Shaping an antibody to fit SKA complex subunit 1

How can an antibody grip a largely helical surface that mixes positive charges, acids, neutral amides and greasy side chains? Burying a polar group costs it its water, so the binder must offer partners for such groups while covering the nonpolar parts. The target is SKA complex subunit 1 from Clupeocephala, possibly a single domain of it. Every structure and effect described here is a prediction, with no binding measurements behind it.

Target sequence: MRQARTVWTVSRPLGTSKSPAGTSSRRWFITTREFEGIPQYMKGRVSYEQLNAAVSSMNAAATAKYKIFHQPVKGLSNHARKLHQRFKDQETKETKGQFFVVEEDIREFTQMKVDKRFQGILTMLRHCQRLRELRGGGLTRYLFL

Starting antibody Fv: VH: QVQLVQSGAEVKKPGESVKVSCKASGYTFTAYYLHWVRQAPGQGLEWMGWIFVATGDTQYNEKFKGRVTITADKSTSTAYMELSSLRSEDTAVYYCARYGIPRDYWGQGTTVTVSS VL: DIQMTQSPSSLSASVGDRVTITCKASQNVGRHVAWYQQKPGKAPKLLISSASILGSGVPSRFSGSGSGTDFTLTISSLQPEDFATYFCQQLNISPLTFGQGTKVEIK

Modelled complex:
């Protein structure tokens, strides 16, 4: 059975904690208490709002990826078919039953720059236990927790 | 498996410099802060500074300002701490550490002895 | 610099005892306090982060509490392997200072 963790909560609009799945949408946003628990040197100039905007973007990337990946191939455009093949090729034994993105997915599905500021944001998301990294075959996978 | 492996023990004279290496493996080197901490014989722990490898940003304990330089080489996944103008009170075990949740990781320590 | 003052400097206790170590910051550090265990000849090991979050693989007999300036590490039932020196560290304001340490000796 696939875990119902972040993917279905990722499809929710930002701040809809009282929706039919309201309790689950709160699992992926960073709370103010969690943000206060991030050491100041990790935060730098990143605000609570900016960190949660990044959470929303990461969620959007995963949602878009798995919307394509879970469709039958015959219904996909040429571009989506290429993406589907890449998603399949990037699966590993360790990723079975898990939702993850790679840097290419973030570039494909979001406006976020994959740059040095992005690395700082990933550090904070790992600190808050929203993501775990898996490395293999020269690729880093960011698992949604 | 995450590992931090440090360079070997050093014996130095006052006024010289030492450069300790810390080779990282088992994780994405650029994605983490790496700290340097020292411990003089029979004493407590003293924070020296950190580097965020992705950006090269550093922060140093003001006590060491002007004498400590922390760098990283992304191509070899190796961080360095250089301490210049050594004094006898710089005799200590020097550690690199990746602070974080769910757990921290520390190098094995590098003994630096400063004696005339 | 923020000073982190630990109490006591050392203590002796029996297996099974409840041990409490305190750490007082000279300024408000929020919840940005970590606790470490160090055994002779070894690197420190994280026990508690963000004042109260237990590190991975750390036994549940360890707990932390506090915010602001007053922080506590508690060992609910001391075990023979808990003989060590314990340090707090604040992670709020550079320099990221450690407390002076508390040596715990098992009777």
């Amino acid at each position: 059975m696939r875990q119902a963790r972040t993917v279905w909560t990722v499809s929710r609009p930002l701040g809809t904690s009282k929706s039919p799945a309201g309790t689950s949408s709160r699992r992926w946003f960073i709370t103010t208490r969690e943000f206060e628990g991030i050491p100041q040197y990790m935060k730098g100039r990143v605000s609570y709002e900016q960190l949660n905007a990044a959470v929303s973007s990461m969620n959007a990337a995963a949602t878009a990826k798995y919307k394509i990946f879970h469709q039958p191939v015959k219904g996909l455009s040429n571009h989506a078919r290429k993406l589907h093949q890449r998603f399949k090729d990037q699966e590993t034994k360790e990723t079975k039953g898990q939702f993850f993105v790679v840097e290419e997915d973030i570039r494909e599905f979001t406006q976020m720059k994959v740059d040095k500021r992005f690395q700082g944001i990933l550090t904070m998301l790992r600190h808050c236990q929203r993501l775990r990294e898996l490395r293999g075959g020269g690729l880093t996978r960011y698992l949604f927790l | 498996q995450v590992q931090l492996v440090q360079s070997g023990a050093e014996v130095k004279k006052p006024g010289e410099s030492v450069k300790v290496s810390c080779k990282a493996s088992g994780y994405t080197f650029t994605a983490y802060y790496l700290h340097w901490v020292r411990q003089a014989p029979g004493q407590g722990l003293e924070w020296m500074g950190w580097i965020f490898v992705a950006t090269g940003d550093t922060q140093y304990n003001e006590k060491f300002k002007g004498r400590v330089t922390i760098t990283a080489d992304k191509s070899t996944s190796t961080a360095y701490m250089e301490l210049s103008s050594l004094r006898s009170e710089d005799t200590a075990v020097y550690y690199c550490a990746r602070y974080g949740i769910p757990r921290d990781y520390w190098g094995q320590g590098t003994t630096v002895t400063v004696s005339s | 610099d923020i000073q982190m003052t630990q109490s006591p400097s050392s203590l002796s206790a029996s297996v099974g005892d409840r041990v409490t170590i305190t750490c007082k910051a000279s300024q408000n550090v929020g919840r940005h306090v970590a606790w470490y265990q160090q055994k002779p000849g070894k690197a420190p090991k994280l026990l508690i982060s963000s004042a109260s979050i237990l590190g991975s693989g750390v036994p549940s007999r360890f707990s932390g509490s506090g915010s602001g300036t007053d922080f506590t590490l508690t060992i609910s039932s001391l075990q023979p392997e808990d003989f060590a020196t314990y340090f707090c560290q604040q992670l709020n304001i550079s320099p990221l200072t450690f407390g002076q340490g508390t040596k715990v000796e098992i009777k």

Numbering runs sequentially along each chain. Antibody residues are marked heavy or light, and unmarked residues belong to the target. The site includes a mostly helical stretch from R33 to M42, a helix from K116 to H127, and strand residues such as E133 and R135. Each step is compared with the template, the best design up to that point.

What does heavy F52T, in CDR-H2, do to the starting design?

Result: The swap is predicted to impair binding. The phenylalanine lies against Q119 and G120, and with threonine the complex cannot be placed reliably. Glycine leaves an open patch on a helix, which a flat ring probably covers better than a short side chain. The template stays.

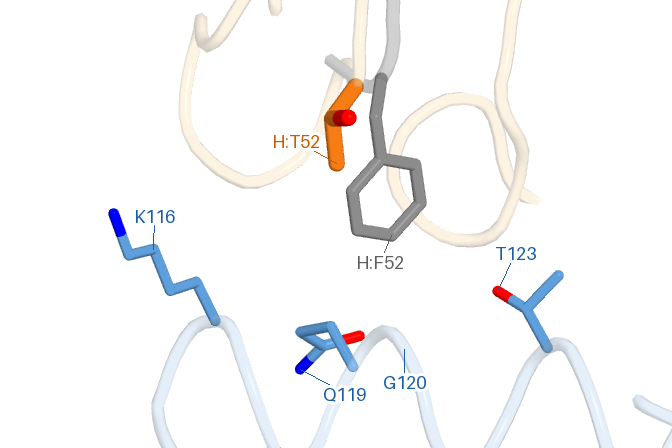
Heavy F52T near K116, Q119, G120 and T123, with the old side chain gray, the new one orange and target residues blue. Throughout, dashed lines are the polar contacts of just the one model drawn; the discussion ignores those that don't recur across predictions.

What follows from combining heavy A31G and Y33L in CDR-H1 with heavy A54L in CDR-H2?

Result: Predicted affinity decreases. In the template, the heavy A31 backbone hydrogen-bonds to T123 and R126, and heavy A54 meets Q119. Heavy Y33 bonds to the Y41 backbone while resting against Y41, M42 and T123. The variant has no trustworthy pose, and no single swap can be blamed. All three are dropped.

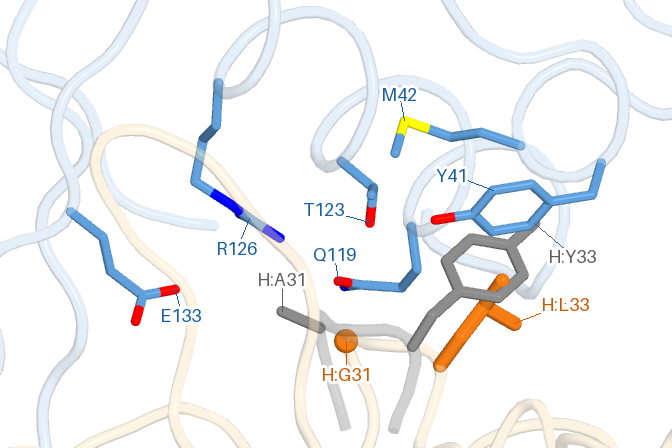
Heavy Y33L and A31G with target Y41, M42, Q119, T123, R126 and E133.

How do heavy Y32V, heavy T55I and light L91M fare together?

Result: Predicted affinity is essentially unchanged. Heavy Y32 in CDR-H1 hydrogen-bonds to R126, whereas valine only grazes R126 and T123. Isoleucine at heavy 55 in CDR-H2 keeps the contact with K116, and light 91 in CDR-L3 shifts from P39 to Y41. Backbone bonds from heavy Y27 to R135 and heavy T28 to E133 vanish. Gains and losses may cancel, and the template is retained.

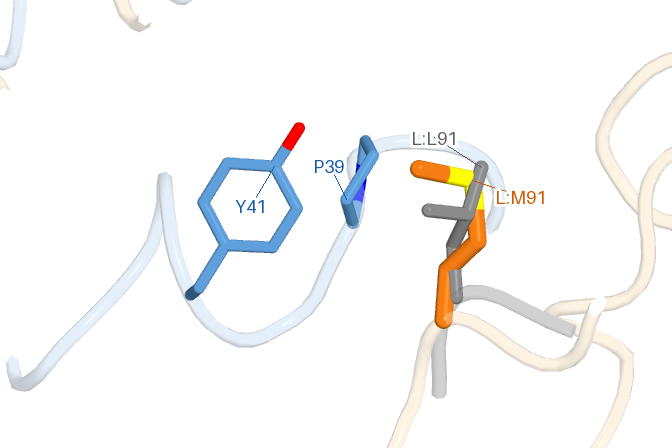
Light L91M beside target P39 and Y41.

What is the effect of light H32N in CDR-L1?

Result: This swap is predicted to improve binding greatly. Histidine bonds to the E36 backbone and presses against G37, I38 and P39, while asparagine only brushes this stretch. New hydrogen bonds appear elsewhere, from light S50 to H127 and between the backbones of light L91 and Q40. Removing the ring may let the light chain settle more comfortably. This design becomes the template.

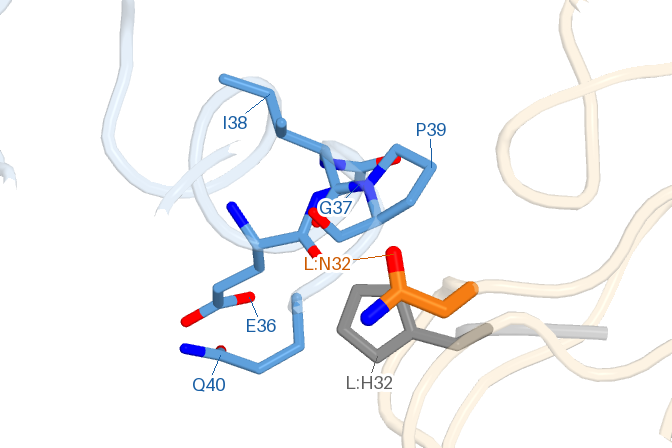
Light H32N along target E36, G37, I38, P39 and Q40.

What happens with light R31Y, in the same loop?

Result: The swap is computed to be neutral. Arginine sits against the like-charged R33. Tyrosine removes that pairing and touches both R33 and E36, while heavy D57 gains a salt bridge to K116. These contacts look helpful and do not explain the flat outcome. Light R31 stays.

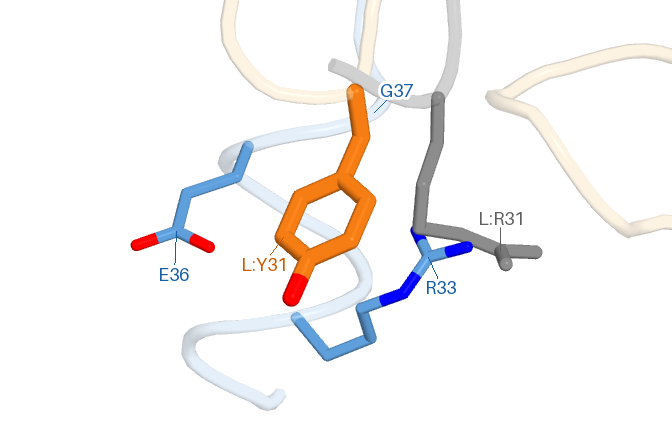
Light R31Y near target R33, E36 and G37.

How does the design respond to heavy A54M?

Result: Predicted binding hardly changes. Methionine meets Q119 just as alanine does, and light S52 gains a hydrogen bond to R33. The extra length seems to find little more to grip, and the swap is set aside.

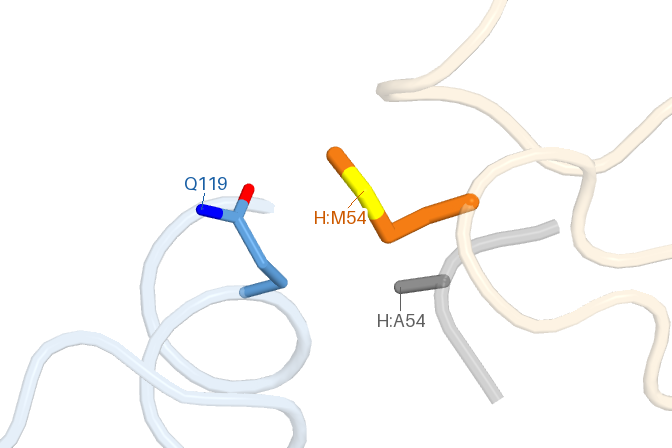
Heavy A54M next to target Q119.

What comes of heavy F29E in CDR-H1?

Result: Predicted affinity increases. Phenylalanine has no lasting contact with the target, but glutamate lies against R126 and E133. Heavy T28 gains a hydrogen bond to the E133 backbone, heavy T30 reaches R135 and heavy A31 meets Q119, while heavy Y32 stops leaning on R126. An acid could suit R126, but no salt bridge is seen and E133 is also acidic, so a repositioned loop may be the better explanation. The swap joins the template.

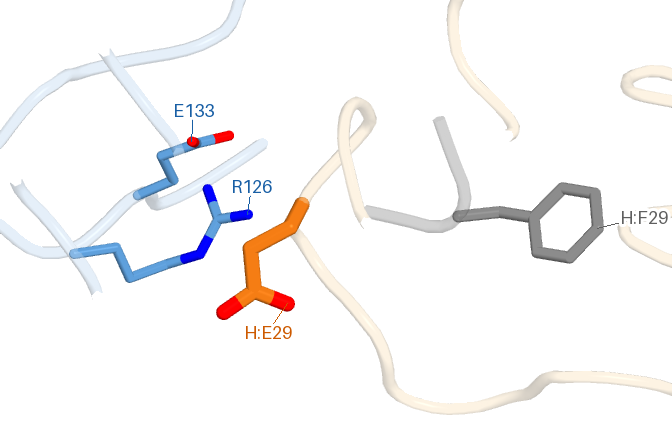
Heavy F29E with target R126 and E133, the old binder laid onto the new pose.

What do heavy A54G, heavy T55V and light G30K do as a set?

Result: The combination is computed to be favorable. Glycine at heavy 54 gives up the Q119 contact, while valine at heavy 55 touches Q119 as well as K116, plausibly suiting their nonpolar stems. Light 30 in CDR-L1, previously out of contact, now skims E36 and Q40. Heavy T30 trades R135 for a hydrogen bond to E133, heavy Y99 meets H127, light N32 bonds to the I38 backbone, and heavy F52 leaves T123. Credit cannot be divided among the swaps, and all three enter the template.

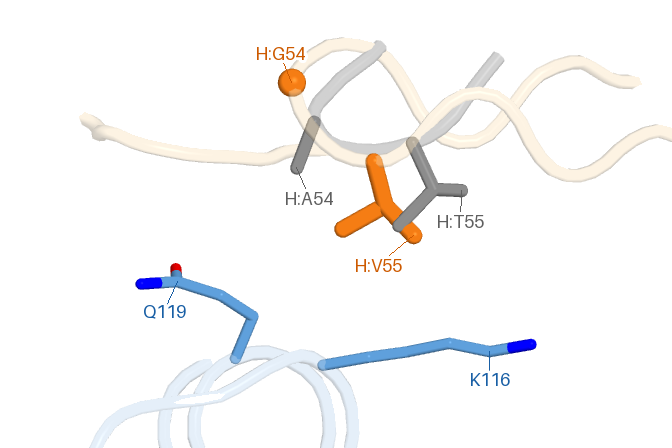
Heavy T55V and A54G beside target K116 and Q119.

What does heavy Y33S do to this template?

Result: Predicted affinity decreases sharply. Tyrosine spans Y41, M42 and T123 and bonds to the Y41 backbone, whereas the serine variant yields no dependable pose. Serine keeps a hydroxyl but presumably lacks the reach and surface to bridge the two target segments. The tyrosine stays.

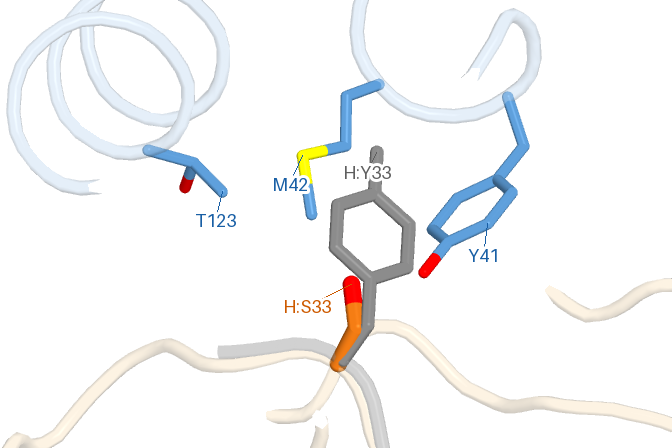
Heavy Y33S with target Y41, M42 and T123, the variant laid onto the earlier design's pose.

How does heavy F52S fare?

Result: It is computed to be strongly unfavorable. Serine makes no lasting contact where the ring covers Q119 and G120, and heavy A31 and V55 also lose Q119. Light N32 picks up G37 and a bond to the E36 backbone, evidently too little to compensate. The swap is discarded.

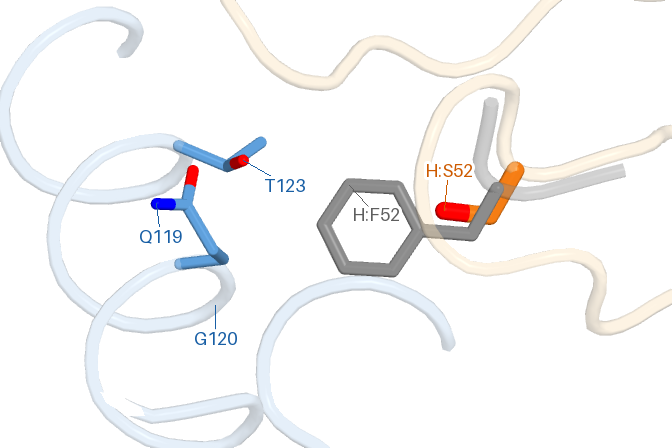
Heavy F52S near target Q119, G120 and T123.

What is the outcome of heavy Y33D?

Result: The swap is predicted to impair binding severely. No reliable arrangement replaces the tyrosine's contacts with Y41, M42 and T123. Aspartate would put a charge beside nonpolar groups, but since uncharged serine also fares badly, losing the long aromatic side chain is the likelier shared cause. The template stands.

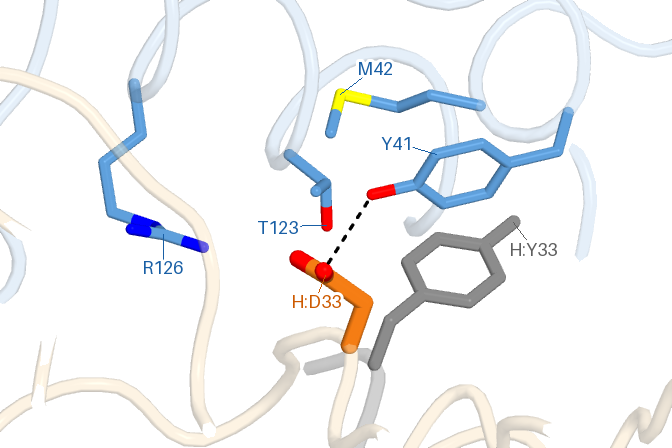
Heavy Y33D with target Y41, M42, T123 and R126.

And what of heavy F52Q?

Result: Predicted affinity decreases. Glutamine gives up Q119 and G120 and only glances off T123, although light N32 gains a bond to the E36 backbone. It costs less than serine, yet length alone appears a poor substitute for a flat nonpolar face. Phenylalanine remains.

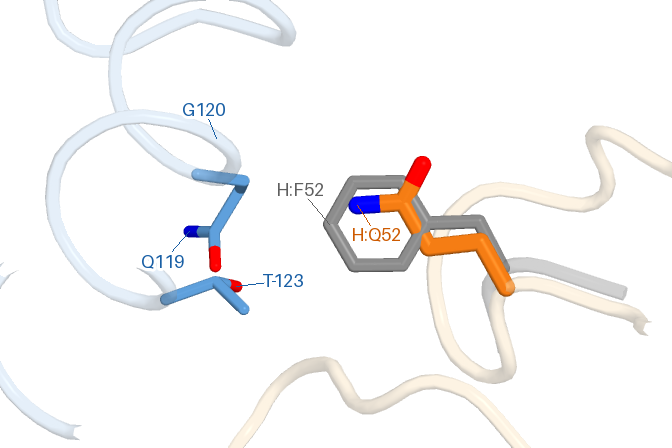
Heavy F52Q near target Q119, G120 and T123.

What happens when heavy V55D is made?

Result: A large decrease in affinity is predicted. Aspartate still touches K116 but loses Q119 and forms no salt bridge, while the existing bridge from heavy D57 to K116 disappears. Heavy F52 slips off G120, and heavy T30 exchanges its E133 bond for contact with R135. A second acid so near heavy D57 may unsettle the loop. Valine is kept.

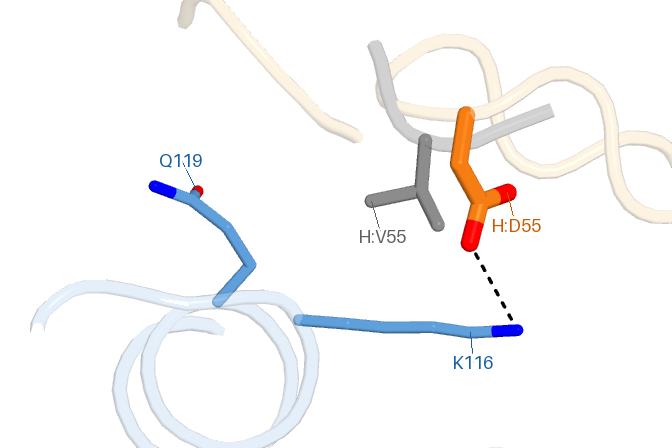
Heavy V55D beside target K116 and Q119.

How does light N32L compare with the template?

Result: Predicted affinity stays about level. Leucine rests against G37 in place of asparagine's hydrogen bond to the I38 backbone. Heavy Y99 loses H127, light R31 loses E36 and light S50 no longer nestles against G37. The asparagine bond thus seems dispensable, suggesting that the earlier gain came from removing histidine. The template keeps asparagine.

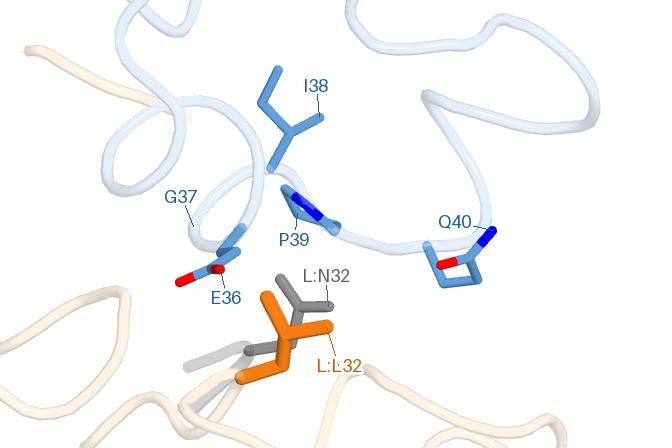
Light N32L along target E36, G37, I38, P39 and Q40.

The best design overall carries heavy F29E, A54G and T55V with light G30K and H32N. It is predicted to bind far better than the start, and its interface is modelled with confidence.

Final sequence: VH: QVQLVQSGAEVKKPGESVKVSCKASGYTETAYYLHWVRQAPGQGLEWMGWIFVGVGDTQYNEKFKGRVTITADKSTSTAYMELSSLRSEDTAVYYCARYGIPRDYWGQGTTVTVSS VL: DIQMTQSPSSLSASVGDRVTITCKASQNVKRNVAWYQQKPGKAPKLLISSASILGSGVPSRFSGSGSGTDFTLTISSLQPEDFATYFCQQLNISPLTFGQGTKVEIK

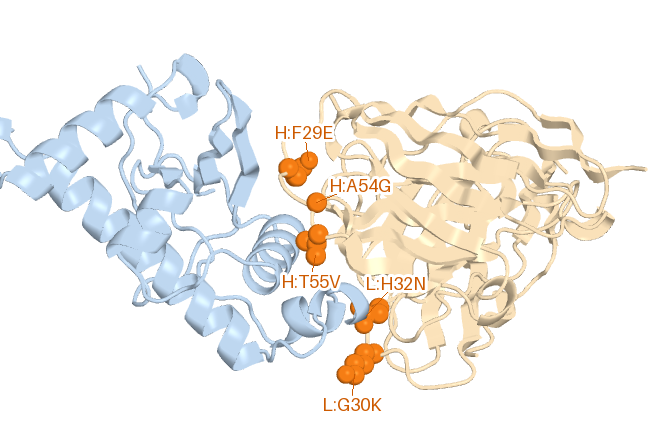
The whole final complex, with the target pale blue, the binder pale orange and side chains that differ from the start as orange spheres.

What, then, does this target want? The predictions favor two aromatic anchors: tyrosine at heavy 33, bridging Y41, M42 and T123, and phenylalanine at heavy 52, covering Q119 and G120. Heavy H35, heavy W50 and light L96 also surround Y41, though their importance is untested. They favor glutamate over phenylalanine at heavy 29, near R126 and E133, and an uncharged, branched residue at heavy 55, with heavy D57 supplying the charge partner for K116. At light 32, asparagine or leucine serves, while added bulk at heavy 54 shows no benefit. The choices to avoid are small or polar replacements for either anchor, aspartate at heavy 55 and histidine at light 32.